Antibody recognition of precorrin-2 dehydrogenase

The target is precorrin-2 dehydrogenase from Pseudomonadota, possibly a single domain of it: MDHLPIFCQLRDRDCLIVGGGDVAERKARLLLEAGARLTVNALTFIPQFTVWANEGMLTLVEGPFDETLLDSCWLAIAGRSQPLTTIPSGDRSH

The starting antibody Fv, numbered sequentially along each chain, is: VH: QVHLQQSGAELLRPGTSVKMSCKASGYTSRYDWAGWTKQRPGHGLEWIGDIFPDYGYVNYNEKFKGKATLTADKSSSTAYMQFSSLTSEDSAIYYCARRSVVVGPGPTFDYWGQGTSVTVSS VL: DIILTQDELSNPVTSGESVSISCRSSKSIEGFGGRYLLNWFLQRPGQSPQLLIYLVSNRASGVSDRFSGSGSGTDFTLEISRVKAEDVGVYYCQQSFRGLVTFGGGTKLEIK

In silico complex, binder last:
């Protein structure tokens, strides 16, 4: 697959990650470093997510994928075993 | 609904320790933290710390480090706080509260226990 | 350390009136993503604290729409419209900047 590099200003942009595992955690760390307003939707979360949430760094939504989260979302990312630049099922909003 | 049931009142001597409990029941989440606060008579609320029971991660107010020890038993949905080297300044009501991180857009203390009264005799 | 200062109400409030309760922080508590983790609690006489408002302006479940919150930076306000006898108690603001929690000193609401 060919790559299309893009540069995004994510500071205070509403971003969504779908997934709560190790892949999601790595993507979440990158988005937080970029200053994004991050929501993470998953059935389960590894412990780092609850630490970040307790510190107020992101919002967790426990449960199956909630499509209504896309309504306020500027960027949505799959938090599963996919490339970091892949836009998942939430792509319909962008 | 979530219910937090705290252990009963304690009357203690200076220099001793106390361990109090907080049992959560009802509509709980495995991602809930348990927080603890102190309220002396005629005073406001003072945060002691919180704990994530599943992994035992603890945040302490620096003032209470070495004084308070937070632990939890995930299997019984019970959080514990131990206070050591008791003095009269430790006479207070101690509340536990659920700190929710998966309900709403940020962390909240949305359900509180009834409080545990601790009296340290002079 | 972040210190939250709450003013005292100068007089008991007449039932049915509106009241504003202030909370000022010693420094900005703007958190990640531009959010303020500032909450409001009511402690009625002899009771445990009750969450009223979270994230500055969101009402907790079951809380009357007579309660509203606002503010940013270092200045925050709780508004109570049509004050009732059940509103008597001490109101606390609380912040969670970077997971470290402090409470304001409390504002006592009395009705004459």

All structures and binding outcomes here are computational predictions, not experimental measurements.

The first variant, heavy-chain Y31P+R99K, ranks lower than the starting design. In CDR-H1, Y31 lies against target T44, F45 and E62 and hydrogen-bonds to the F45 backbone, whereas proline reaches only T50. In CDR-H3, lysine hydrogen-bonds to target N54 but lacks the arginine's packing and its bond to that residue's backbone. A new salt bridge from heavy-chain R30 to target E62 apparently cannot offset the losses.

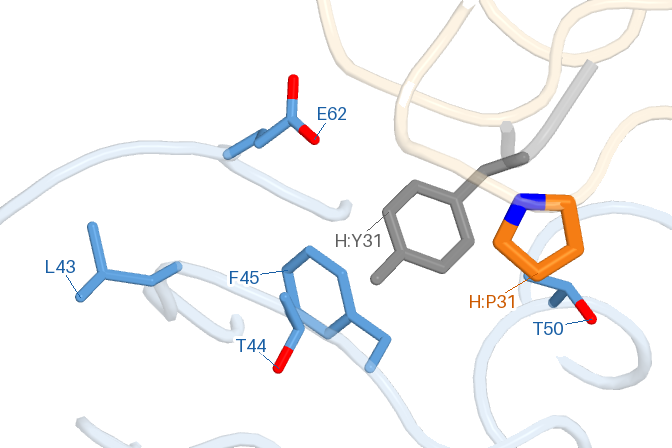
Heavy-chain Y31P near target T44, F45, T50 and E62, with the old side chain gray, the new one orange and target residues blue. Only one of the repeated predictions is pictured each time, with dashes for its possible hydrogen bonds; a bond that most other predictions lack is treated as absent in the text.

With heavy-chain Y31W+Y57F+N59F+P107F, computed binding drops sharply. W31 still covers target T44 and F45 but trades the F45 backbone bond for one to E62. F57 preserves the contacts with target P47 and V51, and F59 adds packing on V51 and E55. F107, however, loses the proline's hold on target N54 and G56, and hydrogen bonds to R37, G56 and T59 disappear. Extra aromatic surface seems a poor exchange for them.

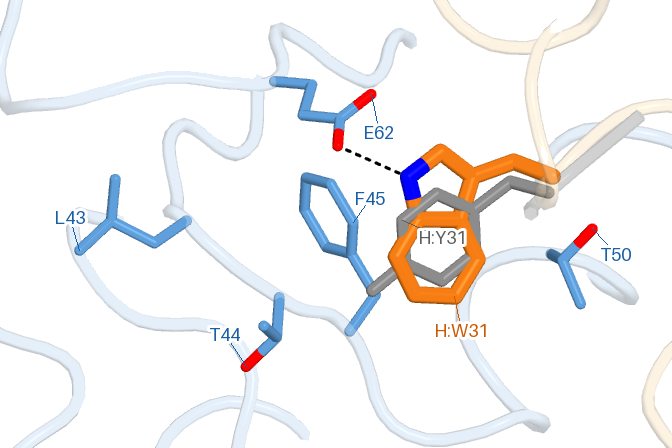
Heavy-chain Y31W beside target T44, F45 and E62.

Heavy-chain Y31W+R99S+P105N with light-chain G99K is strongly disfavored. The complex cannot be modelled reliably, so only the old contacts offer clues. Serine is probably too short to reproduce the heavy-chain R99 bond to the target N54 backbone, and the Y31 hydroxyl is also gone.

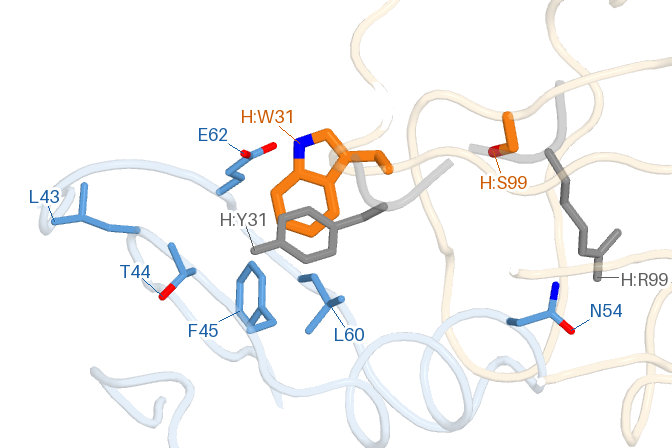
Heavy-chain Y31W+R99S near target F45, N54 and E62, overlaid on the earlier design's pose.

Heavy-chain W33Y+R99N+S100D with light-chain F32Y ranks far lower, again with no dependable placement. Heavy-chain W33 and R99 both meet target N54 in the starting design, so shrinking them together may undermine that patch. The light-chain substitution adds a hydroxyl to a ring resting on target M57, with unknown effect.

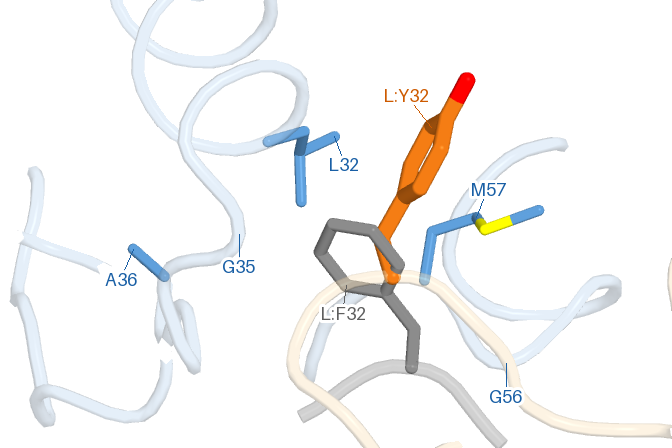
Light-chain F32Y near target L32, G35 and M57.

Computed binding goes up with heavy-chain R30K+F52L+V102A and light-chain F32R. In CDR-L1, R32 gives up the phenylalanine's contact with target M57, lies along L32 and G35, and hydrogen-bonds to the backbone of L32 and A36. Arginine suits such a site because it can reach and donate to exposed carbonyls. Heavy-chain A102 exchanges the valine's packing on target L60 for a backbone-to-backbone bond with E62. Heavy-chain L52 keeps the contact with target T50, which heavy-chain Y31 and W33 now also engage, while K30 makes no lasting contact. The substitutions share the credit, and all are carried forward in the new running best.

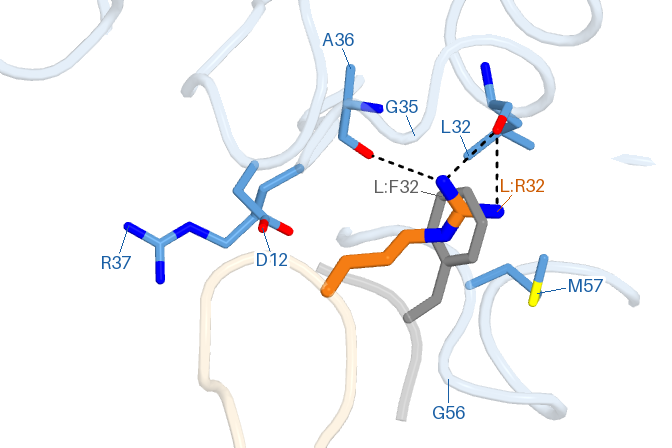
Light-chain F32R among target L32, G35, A36, R37 and M57.

Light-chain I29V+R98G ranks below this running best. Position 29 has no persistent target contact in either form. In CDR-L3, G98 makes a backbone bond with target E55, which the arginine only grazed, but heavy-chain Y31 and W33 lose their hydrogen bonds to target T50. A local gain may thus be paid for elsewhere.

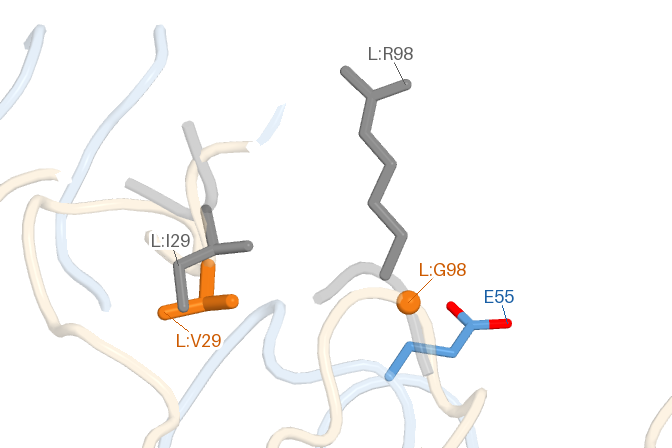
Light-chain R98G+I29V with target E55.

The calculation strongly disfavors heavy-chain S29T with light-chain R32Q+G33V+S96Y. Light-chain Q32 rests against target R37 without the arginine's bonds to L32 and A36. Light-chain V33 touches target D12 but loses the glycine's backbone bonds to D12 and R37, and Y96 finds no partner. Heavy-chain T29 loses the serine's bond to target E62. Polar anchors vanish on both chains, which plausibly explains the fall.

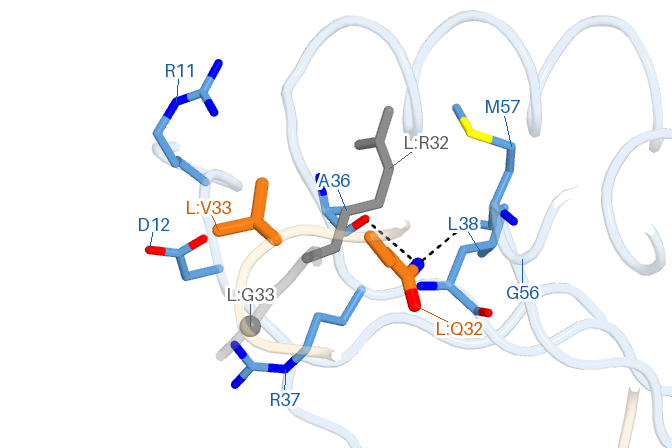
Light-chain R32Q+G33V near target D12, A36 and R37.

Heavy-chain P105K with light-chain Y36Q ranks higher and becomes the running best. Neither position holds a steady contact with the target, before or after. Nearby, heavy-chain V103 gains a backbone-to-backbone bond with target L60. Removing proline may let CDR-H3 lie better along that strand, though this is an inference and the light-chain substitution could contribute.

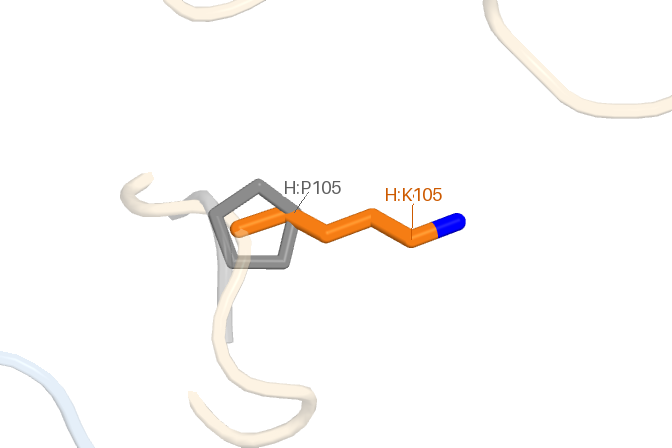
Heavy-chain P105K, with no target residue close enough to draw.

Computed binding falls steeply for heavy-chain S29Y+Y31H+V101Y+P107W, and the model finds no convincing arrangement. Large rings replace S29, which bonds to target E62, and V101 and P107, which sit by target A53 and N54. Crowding is a possible cause, as is histidine's shorter reach toward the target F45 backbone.

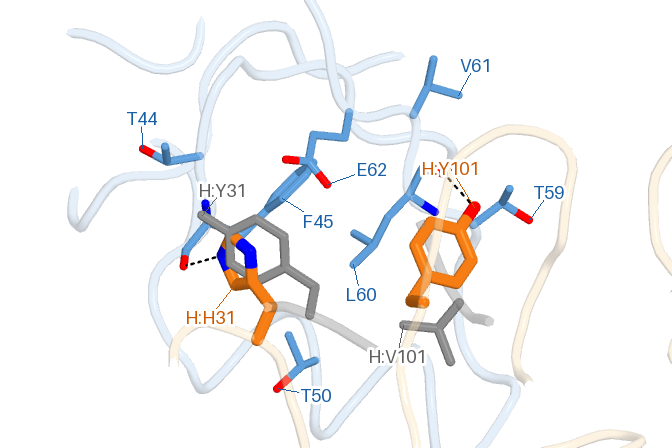
Heavy-chain Y31H+V101Y near target F45, T50, L60 and E62.

Heavy-chain W33Y with light-chain R98G ranks far below the running best, and its position on the target is uncertain. The tryptophan spans target T50, V51 and N54, a helical surface that a smaller ring may cover less well. Light-chain R98 by now has a backbone bond to target E55, and glycine also appeared there in an earlier lower-ranked variant, so the blame cannot be divided.

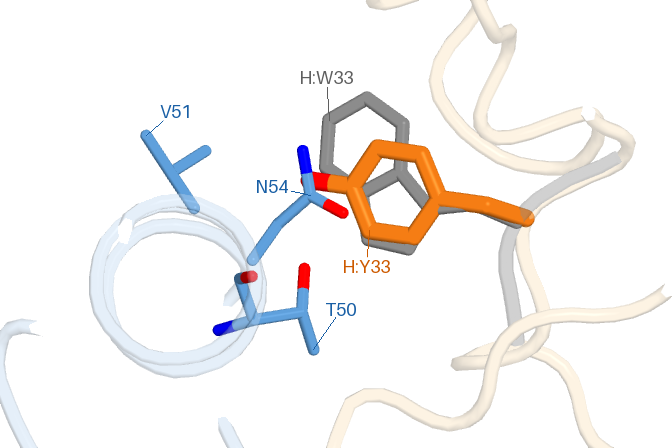
Heavy-chain W33Y by target T50, V51 and N54, overlaid on the earlier design's pose.

Heavy-chain S29D+Y55K+Y57F with light-chain G99F is heavily disfavored and yields no trustworthy complex. Heavy-chain D29 would bring a negative charge toward target E62, and K55 removes a ring from target P47. Light-chain F99 adds bulk where glycine makes a backbone bond with target E55. Any of these could be responsible.

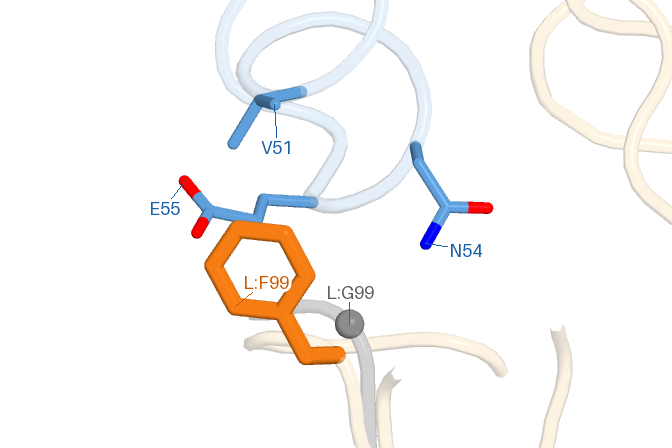
Light-chain G99F near target V51, N54 and E55, overlaid on the earlier design's pose.

For heavy-chain W33Y+V103K, computed binding goes down markedly, with no settled pose. V103 bonds to target L60 through its backbone, which lysine could in principle also do, although valine favors extended conformations more. The recurrence of W33Y points toward a need for tryptophan against target T50, V51 and N54, without proving it.

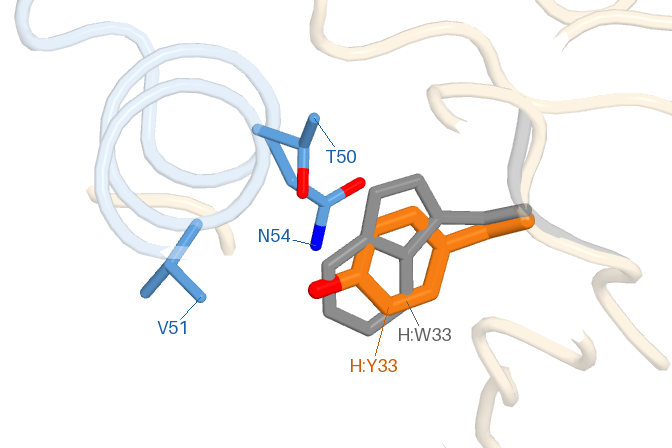
Heavy-chain W33Y beside target T50, V51 and N54, superimposed on the earlier design's pose.

Heavy-chain Y31L+W33R+Y55R with light-chain R35N also ranks much lower and cannot be placed with confidence. It strips away rings that cover target F45, P47, T50 and V51. It also shortens light-chain R35, which bonds to target T59 and the G56 backbone. Flexible or charged side chains probably fit poorly where flat rings lay.

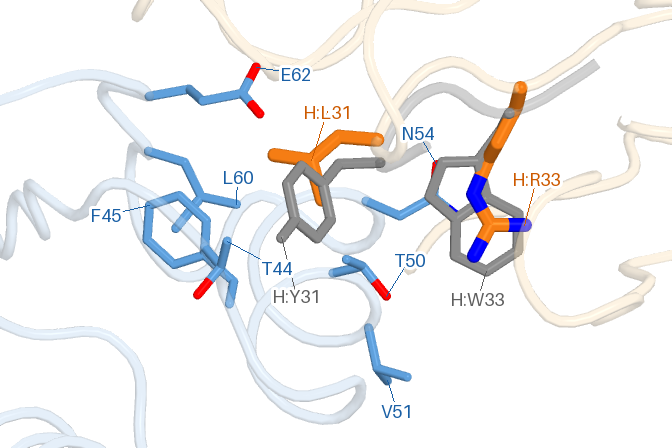
Heavy-chain Y31L+W33R near target F45, T50, V51 and N54.

Light-chain G33N+R98A lowers computed binding substantially. N33 retains the backbone bond to target R37 but loses that to D12, and A98 only brushes target E55. Light-chain R32 lets go of target L32, and heavy-chain V103 loses its bond to target L60. The spread of losses suggests that the binder shifts as a whole.

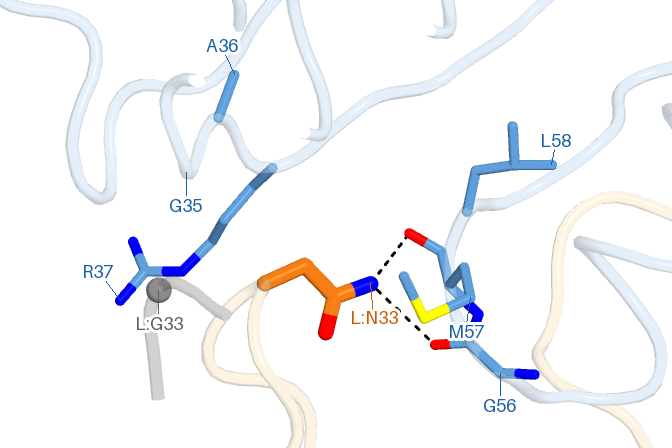
Light-chain G33N near target A36 and R37, with the old binder overlaid on the new pose.

Heavy-chain D32P+S100L is disfavored by a wide margin. Neither position has a stable target contact before or after, so direct interactions do not explain the result. Heavy-chain Y57 leaves target P47, heavy-chain R99 loses its bond to the target N54 backbone, and light-chain G33 loses target D12. The original residues may help hold the heavy-chain loops in shape.

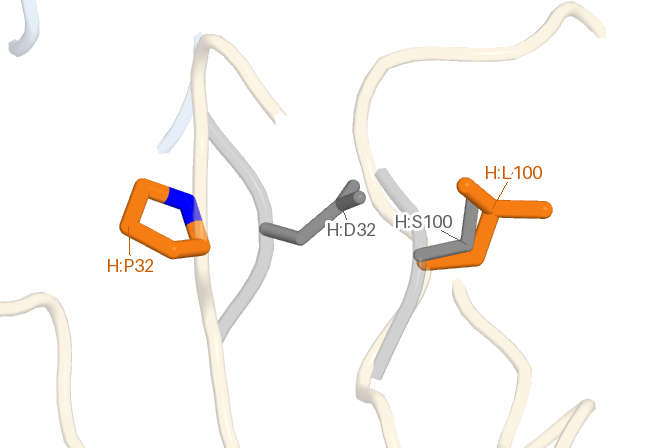
Heavy-chain D32P+S100L, with the old binder overlaid on the new pose and no target residue near enough to draw.

Heavy-chain L52Y+G104A with light-chain G33Y+R35Y ranks well below the running best. Heavy-chain Y52 and A104 preserve the contacts with target T50 and L60, respectively. Light-chain Y33 lies on target L32, G35 and M57 but forfeits the backbone bonds to D12 and R37. Light-chain Y35 keeps target L58 and T59 yet loses the G56 bond, and heavy-chain A102 no longer bonds to target E62. Once more, added packing appears not to replace hydrogen bonds.

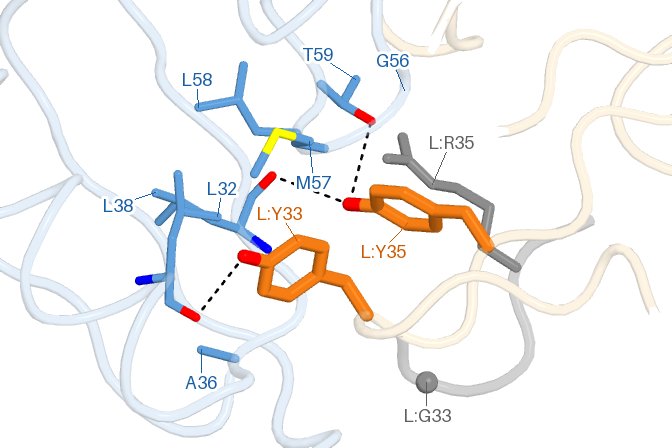
Light-chain R35Y+G33Y among target L32, G56, M57, L58 and T59.

Heavy-chain W33Y+Y55D+R99K with light-chain R32N brings a large fall in computed binding and leaves the pose unresolved. The heavy-chain substitutions alter the residues meeting target P47, T50, V51 and N54. Light-chain N32 is probably too short to reach the backbone of target L32 and A36 as arginine does.

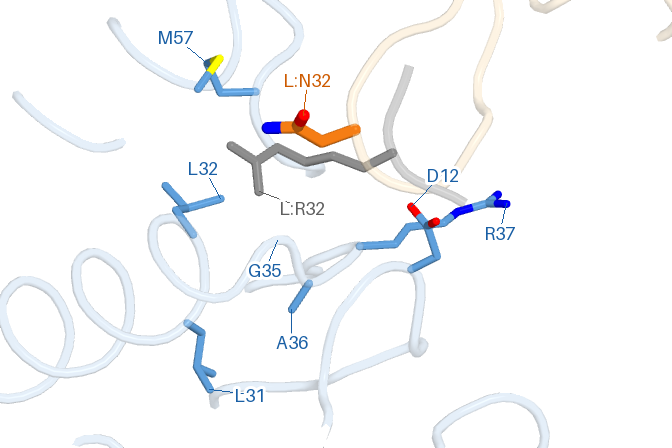
Light-chain R32N near target L32, A36 and R37, overlaid on the earlier design's pose.

The best design overall carries heavy-chain R30K+F52L+V102A+P105K and light-chain F32R+Y36Q. It ranks higher than the start, and its predicted interface is moderately confident.

Its sequence is: VH: QVHLQQSGAELLRPGTSVKMSCKASGYTSKYDWAGWTKQRPGHGLEWIGDILPDYGYVNYNEKFKGKATLTADKSSSTAYMQFSSLTSEDSAIYYCARRSVAVGKGPTFDYWGQGTSVTVSS VL: DIILTQDELSNPVTSGESVSISCRSSKSIEGRGGRQLLNWFLQRPGQSPQLLIYLVSNRASGVSDRFSGSGSGTDFTLEISRVKAEDVGVYYCQQSFRGLVTFGGGTKLEIK

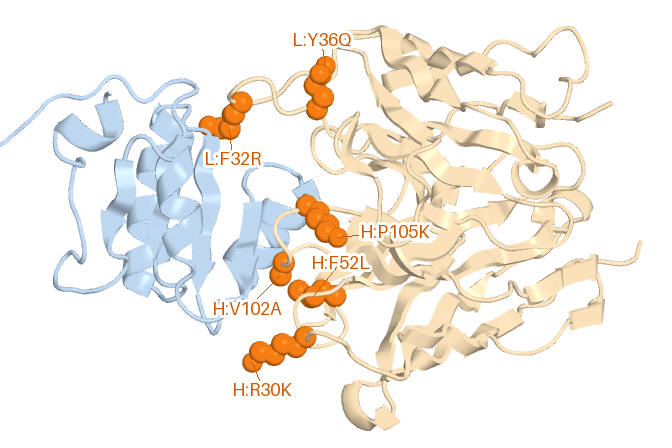
The final complex, with the target pale blue, the binder pale orange and side chains that differ from the start as orange spheres.

The predictions favor a binder that covers the target's T44 to N54 stretch with aromatic rings: heavy-chain Y31 at F45, Y55 and Y57 at P47, and W33 across T50, V51 and N54. Leucine suffices at heavy-chain 52. Arginine is preferred at heavy-chain 99, for target N54, and at light-chain 32 and 35, for the backbone of target L32, A36 and G56.

Elsewhere the calculation favors small residues and close backbone contact. Heavy-chain A102, V103 and G104 pair with target E62 and L60, with heavy-chain S29 also bonding to E62. Light-chain G33 meets target D12 and R37, and light-chain R98 and G99 meet E55. The predictions argue against enlarging these glycines, shortening the arginines, replacing heavy-chain Y31 or W33, or disturbing loop residues such as heavy-chain D32 and S100. Since every variant combines substitutions, these preferences are inferred from patterns rather than isolated one by one.